# Designing a minibinder against a molybdate-binding protein

The target is the molybdate ABC transporter substrate-binding protein from Vibrionales.

Target sequence: MLKKVITTSVISMLCISLNAQANVKIYSASSLTNVMNVLLAEFKTTSDTDVLPIYGGSSSLARQIERGAPADLFISANESWMQHLVKRGSVLQENVFPFTQNQLVLIAPKTSTLEPFAIEDIRDWQTNIGKGRLAIGNPQAVPAGIYARQTLQSLNVWNAMKSLTAPTSNVRMTLALVERGEAPLGIVYKTDALQSKNVQLITEFASTSHDPIRYPLAIVNTSPESLELAAFLQSEKAQEILIQFGFNSLAQ

Starting binder sequence: GLSREMILEMAEEAFEELEEILKIYPGLTDEQVKEIMRMIVSQMVEDGEDAEEIYELLLEMYEIMRQ

Predicted complex (target, then binder):
Amino acid sequence: MLKKVITTSVISMLCISLNAQANVKIYSASSLTNVMNVLLAEFKTTSDTDVLPIYGGSSSLARQIERGAPADLFISANESWMQHLVKRGSVLQENVFPFTQNQLVLIAPKTSTLEPFAIEDIRDWQTNIGKGRLAIGNPQAVPAGIYARQTLQSLNVWNAMKSLTAPTSNVRMTLALVERGEAPLGIVYKTDALQSKNVQLITEFASTSHDPIRYPLAIVNTSPESLELAAFLQSEKAQEILIQFGFNSLAQ
Amino acid sequence: GLSREMILEMAEEAFEELEEILKIYPGLTDEQVKEIMRMIVSQMVEDGEDAEEIYELLLEMYEIMRQ
């Protein structure tokens, strides 16, 4: 009787152990979907940890986490939604780390014969735009357009250029106008430009020409598996992959 | 209230949702689209100044998209 009871308990404990494996859940801004999938594939080459990515808008993901969604890591497309979680007590500030940054680039249609020009010279802008317009996100409302205005202001060309813009409702529309040749030039994120086969990069704007475009990472749950993934995402290898997708190195 | 940056990000997210809805229902009138915009905003934030600001941004984005 005692041997059968001990044997049954050992088998039950082994079954419980076999079923205790949990996925690490990373809640990530949907703008990072492509690079995150590559990063997680690379992580899997050196770790047996199962990772489940959940993609969505940063405000939606932050509100889900605030309401108790089982996130282990969270990557936001902006600092404001991360700081909202800190203020609400869902994330500790000491568990928030920089993950990556983006920057703006000037693009032209793939078929364009434009060459890089003096971007601080208003006459060069006017010459290279010709009778067309500069495609940007609406500089009053669209984040990419607000960054574009900041950049053009830093170059002292905004006042001359603002009447020559074609404002759009999001950066994807800006990219599409340039891809189709409907605008001779446009300003988008570097990550957008590198994913398109129908545009060419004319110049990269200095990352100091606009407010930082930062992607913070939070460790929401400090399990060993979460810490392992967070360490990988901050590793030199992860940063190399991010750079290939057009993000900036944190070591600036 | 919500910061300016948070409001702009929520408007961008709302516009993306609207774009997906318009792909599914391409024949909607402007008044029907405005009702959908208010419904989207109501799911994101309580009624008030923040909700109205997000709605006004969303309306501007829609006006630009359709010309």

Nothing here is measured in an experiment: all structures and binding outcomes are computational predictions.

## Along the binder's first helix

If M10L is made, would you predict a stronger or weaker binder? Weaker, so the starting design remains the parent sequence, the best design so far on which each trial builds. The binder's Met10 rests against the target's Trp81. Leucine keeps that contact and adds one with target Ser59, while binder Glu9 gains contact with Trp81 and binder Met6 loses target Ser80. A branched side chain may fit here less comfortably than flexible methionine, but the contacts offer no clear explanation.

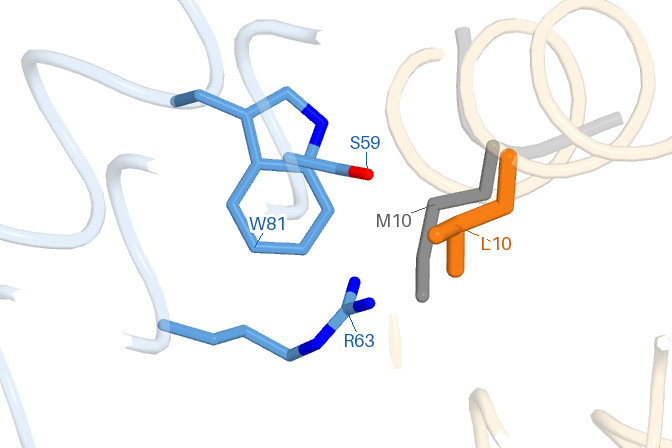
M10L, with the old side chain in gray, the new one in orange, and target residues Ser59, Arg63 and Trp81 in blue. Here and below, any dashes link polar atoms that lie close in one sampled model; the description keeps to bonds found in a majority of the models.

Imagine a binder that differs from the parent sequence only by E12Y. How would its affinity compare? It is predicted to be roughly unchanged, and the mutation is not kept. Binder Glu12 lies against target Pro143, and the larger tyrosine also reaches target Val142 and Asn170. However, binder Arg4 loses its hydrogen bond to the target's Gln140 backbone, and target Ser80 loses both its hydrogen bond with binder Glu5 and its contact with binder Met6. The gains and losses may cancel.

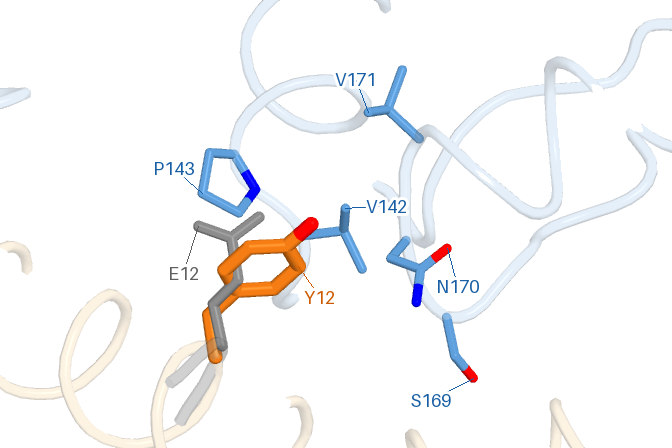
E12Y beside target residues Val142, Pro143, Ser169, Asn170 and Val171.

Are M6E and L8E together expected to enhance or reduce affinity? They are expected to reduce it greatly. In the parent sequence, Met6 nestles against the target's Ser80, Trp81 and His84, and Leu8 against the target's Ala141. The variant cannot be placed reliably on the target. Burying charges where hydrophobic side chains sat is probably costly, though this trial cannot divide the blame.

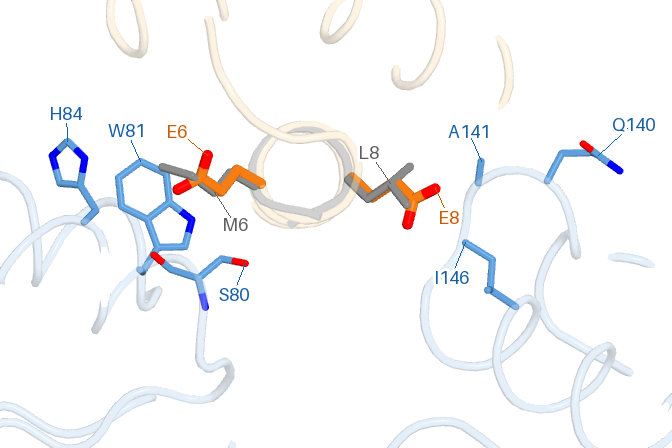
M6E and L8E laid onto the parent sequence's pose, near target Ser80, Trp81, His84 and Ala141.

Does M6L combined with F15Y hurt or help binding? It is predicted to hurt badly. Leucine branches the side chain facing the target's Trp81, while tyrosine adds a hydroxyl to binder Phe15, whose ring lies on target Ser169 and Met173. Both mutations look conservative, yet no dependable bound arrangement emerges, and either could be responsible.

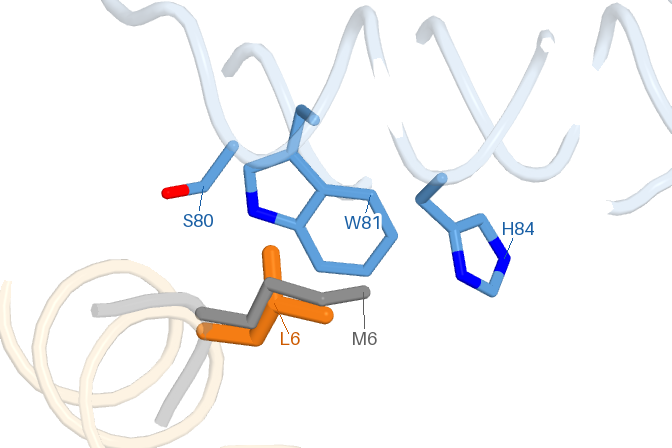
M6L beside target residues Ser80, Trp81 and His84.

With M6S alone, would you expect a stronger or weaker binder? The prediction is a much weaker one. The variant's position on the target is uncertain, so its new contacts are unknown. Serine is presumably too short and polar to cover the target's Trp81 and His84 as methionine does. Every replacement tried for binder Met6 accompanies a large setback, and this trial shows that changing it alone can be enough.

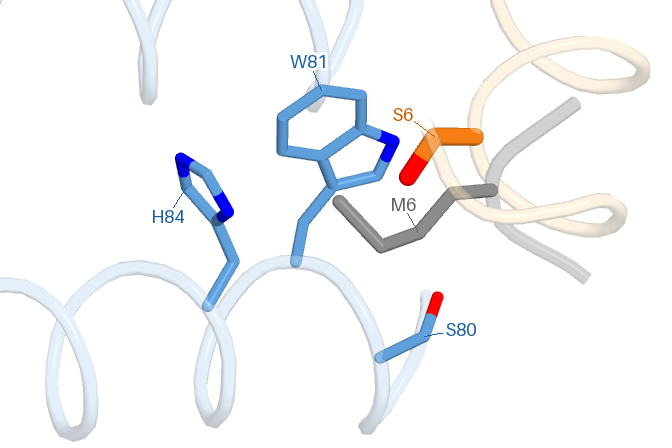
M6S beside target residues Ser80, Trp81 and His84.

## Polar contacts on the first and third helices

Suppose only E12Q and E60M separate a variant from the parent sequence. How would its affinity compare? Predicted affinity is higher, and both mutations enter the parent sequence. Binder Gln12 keeps the contact with target Pro143 and adds a hydrogen bond to the target's Ser169 backbone, plausibly because an amide can donate a hydrogen bond where a carboxylate cannot.

On the third helix, Met60 gives up glutamate's hydrogen bond to target Asn138 and only grazes the target's Asn138, Gln140 and Ala141. Elsewhere, binder Leu8 reaches target Ile146, and binder Glu13 bonds to the target's Ser60 backbone. The contacts make Gln12 a tempting explanation, but neither mutation is tested alone.

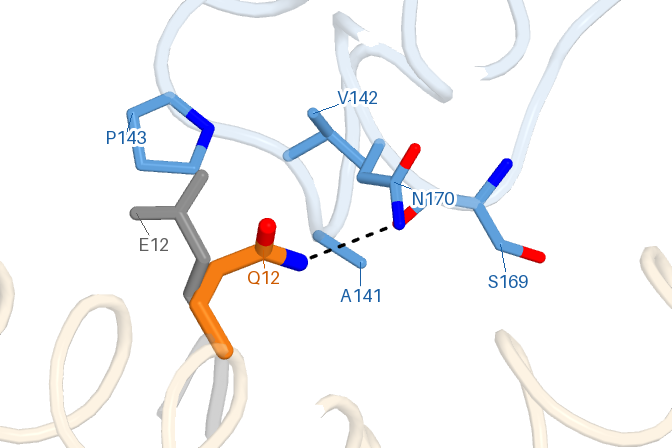
E12Q among target residues Ala141, Val142, Pro143, Ser169 and Asn170.

Is the pair E5Y and M60Q expected to be affinity-enhancing or affinity-reducing? It is expected to be strongly reducing. Binder Glu5 sits against target Asn78 and Ser80 and hydrogen-bonds to the latter, whereas tyrosine merely brushes target Ser80 and Tyr147. Binder Gln60 skims the same residues as Met60. The larger change in contacts is at position 5, although a paired trial cannot establish the cause.

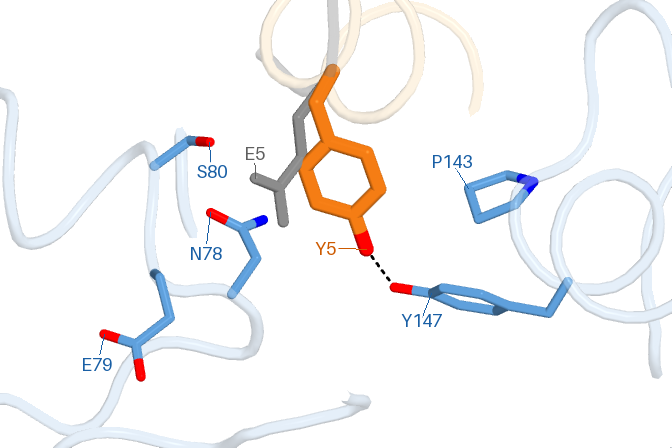
E5Y near target residues Asn78, Glu79, Ser80, Pro143 and Tyr147.

Would E5Q with E9F help or hurt binding? The pair hurts predicted binding severely. In the current parent sequence, Glu9 hydrogen-bonds to the target's Ser58, Asn78 and Trp81. Phenylalanine's bulky ring cannot replace these bonds, and glutamine removes the charge at binder position 5. The variant finds no convincing placement, perhaps because this polar network is disrupted.

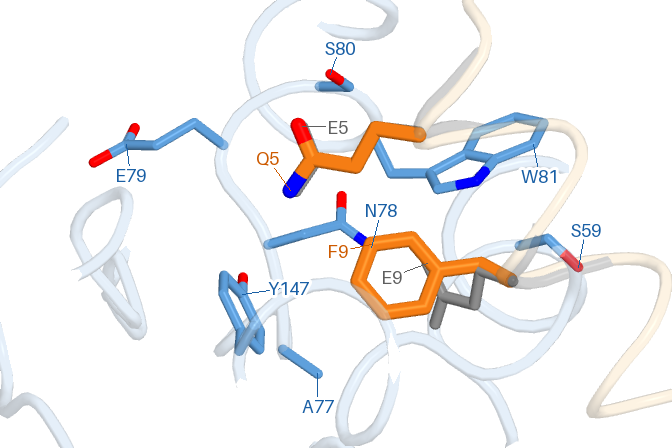
E5Q and E9F laid onto the parent sequence's pose, near target Ser59, Asn78, Ser80 and Trp81.

If L8E and E9R are made together, is the result a stronger or weaker binder? Far weaker, by prediction. L8E puts a charge against the target's nonpolar Ala141 and Ile146, while E9R replaces a hydrogen-bond acceptor with a long, positive donor. Either could be disruptive, and there is no trustworthy model of the complex to distinguish them.

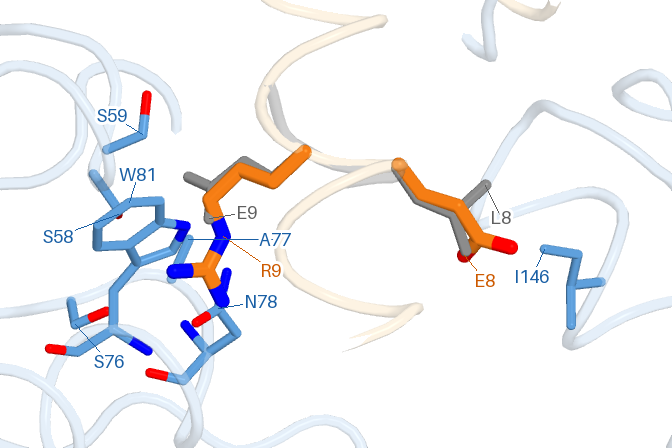
L8E and E9R laid onto the parent sequence's pose, near target Ser58, Asn78, Trp81 and Ile146.

Imagine E5Y as the only difference from the parent sequence. How would affinity compare? Computed affinity is much lower. Tyrosine leaves glutamate's contacts with target Asn78 and Ser80 and instead hydrogen-bonds to target Gln150 and Asp211. The new bonds apparently do not compensate for the old ones. E5Y therefore needs no help from M60Q to cause a large setback.

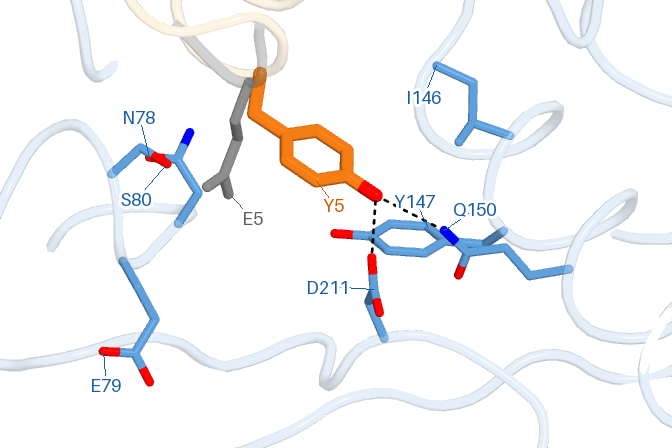
E5Y with target residues including Asn78, Ser80, Gln150 and Asp211.

## Facing the target's loops

Should R4E together with F15M be expected to enhance or reduce affinity? The expected effect is a large reduction. Binder Arg4 hydrogen-bonds to the target's Gln140 backbone, but glutamate makes no lasting contact. Where binder Phe15 covers target Ser169 and Met173, methionine only just reaches Ser169.

Although binder Met61 gains contact with target Val142, both it and binder Gln12 lose their hydrogen bonds to Ser169, and binder Met65 parts from Met173. The aromatic ring may organize this patch, but its role cannot be separated from that of Arg4.

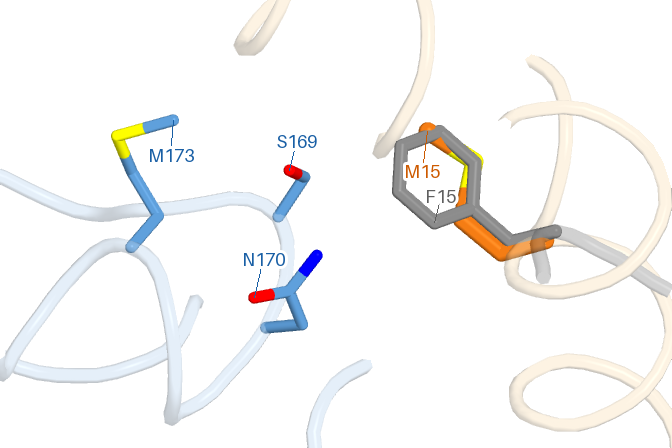
F15M beside target residues Ser169, Asn170 and Met173.

Does E9D hurt or help binding? It is predicted to help, and Asp9 joins the parent sequence. Aspartate retains the hydrogen bonds to target Asn78 and Trp81, gives up target Ser58, and settles against Trp81. Binder Glu5 also gains a hydrogen bond to the target's Ser80 backbone. The same charge on a shorter side chain may let this end of the helix seat more snugly.

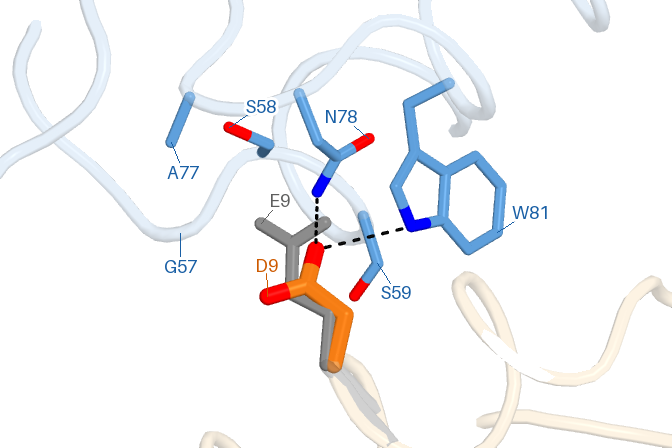
E9D with target residues including Ser58, Asn78 and Trp81.

Would you call a Q12V variant a stronger or weaker binder? It is modelled as much weaker. Valine still touches target Pro143, but its side chain cannot hydrogen-bond to the target's Ser169 backbone, and binder Glu5 loses its bond to the target's Ser80 backbone. Of the residues tried at position 12, only glutamine makes the Ser169 bond. That probably explains part of the drop, though valine's short, branched shape, which suits helices poorly, may add to it.

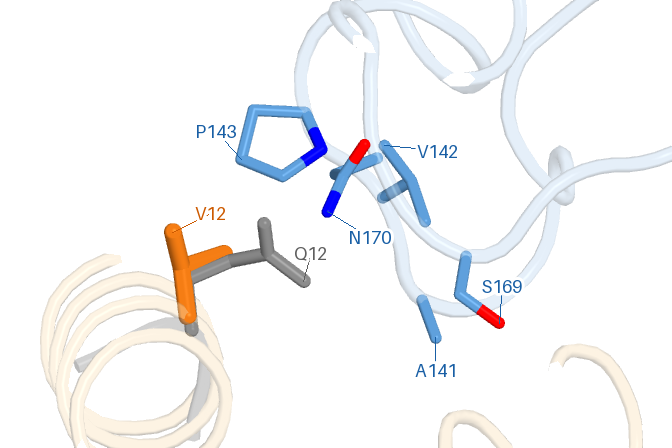
Q12V among target residues Ala141, Val142, Pro143, Ser169 and Asn170.

## The nonpolar face of the third helix

Picture the parent sequence with only M61L changed. How would its affinity compare? Predicted affinity is higher, and Leu61 is carried forward. Like methionine, leucine lies against target Ala141 and Ser169, and its backbone hydrogen-bonds to Ser169. These unchanged contacts do not explain the gain. Leucine may simply fill the space with less flexibility to lose on binding.

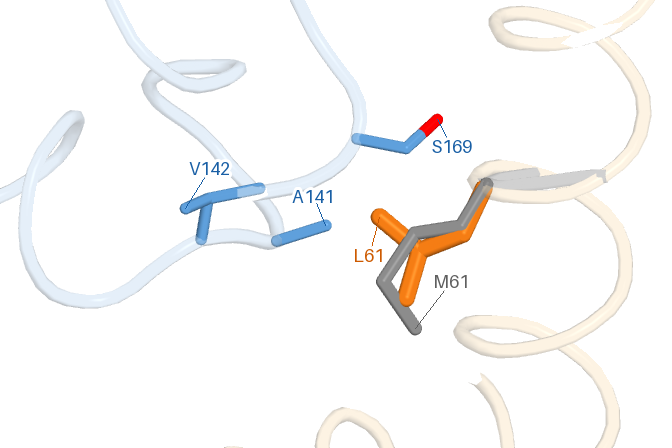
M61L beside target residues Ala141, Val142 and Ser169.

Is L57R expected to enhance or reduce affinity? It is expected to reduce it, so Leu57 stays. Arginine preserves leucine's contact with target Ala141 and adds a hydrogen bond to the target's Gln140 backbone, but binder Arg4 loses its own bond there. The arginines may compete for one partner, leaving an extra charge beside a nonpolar patch for no net benefit.

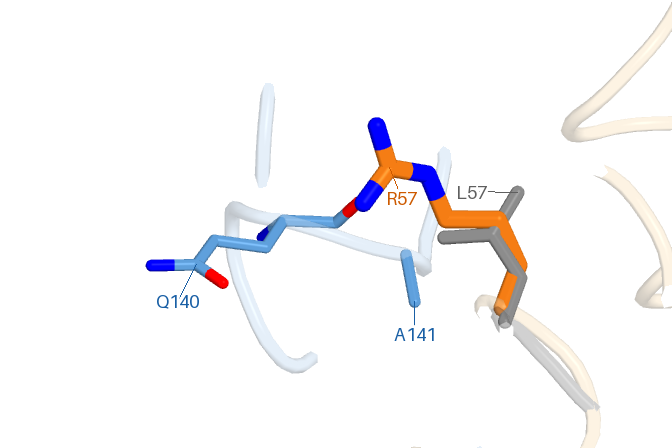
L57R beside target residues Gln140 and Ala141.

## The interface as a whole

The best design carries E9D, E12Q, E60M and M61L. It is predicted to bind far better than the starting design, and its interface is modelled with confidence.

Final binder sequence: GLSREMILDMAQEAFEELEEILKIYPGLTDEQVKEIMRMIVSQMVEDGEDAEEIYELLLMLYEIMRQ

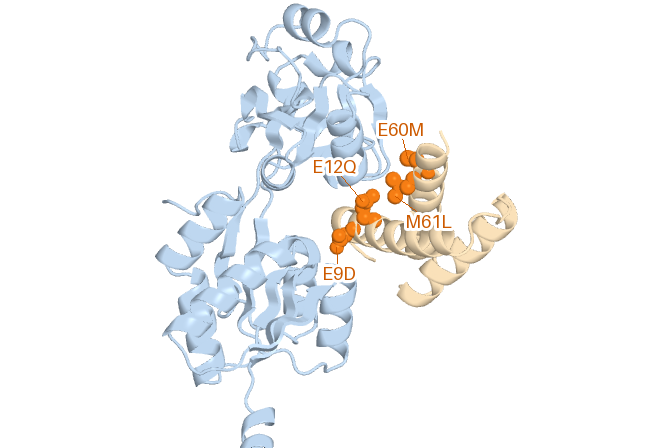
The whole final complex, with the target in pale blue, the binder in pale orange, and side chains that differ from the start as orange spheres.

The predictions favor a first helix that meets the target's Asn78, Ser80 and Trp81 with both acids and flexible hydrophobic side chains: Glu5 and the short Asp9 for hydrogen bonds, Met6 and Met10 for packing. They also favor keeping the binder's nonpolar Leu8 against target Ala141 and Ile146, and its aromatic Phe15 against target Ser169 and Met173. Binder Arg4 and Gln12 offer hydrogen bonds to the target backbone at Gln140 and Ser169, respectively. The evidence for Arg4, Leu8 and Phe15 comes only from paired mutations, and binder Glu13, which bonds to target Ser58 and Ser59, is untested.

On the third helix, the predictions favor leucines at positions 57 and 61 beside target Ala141, with the untested Ile64 and Met65 extending the binder's contact surface. They argue against shrinking Met6 to serine, putting charges on the hydrophobic face, or exchanging well-placed polar groups for aromatic or nonpolar ones, as in E5Y and Q12V. A new hydrogen bond is no assurance of better predicted binding when it displaces an existing one.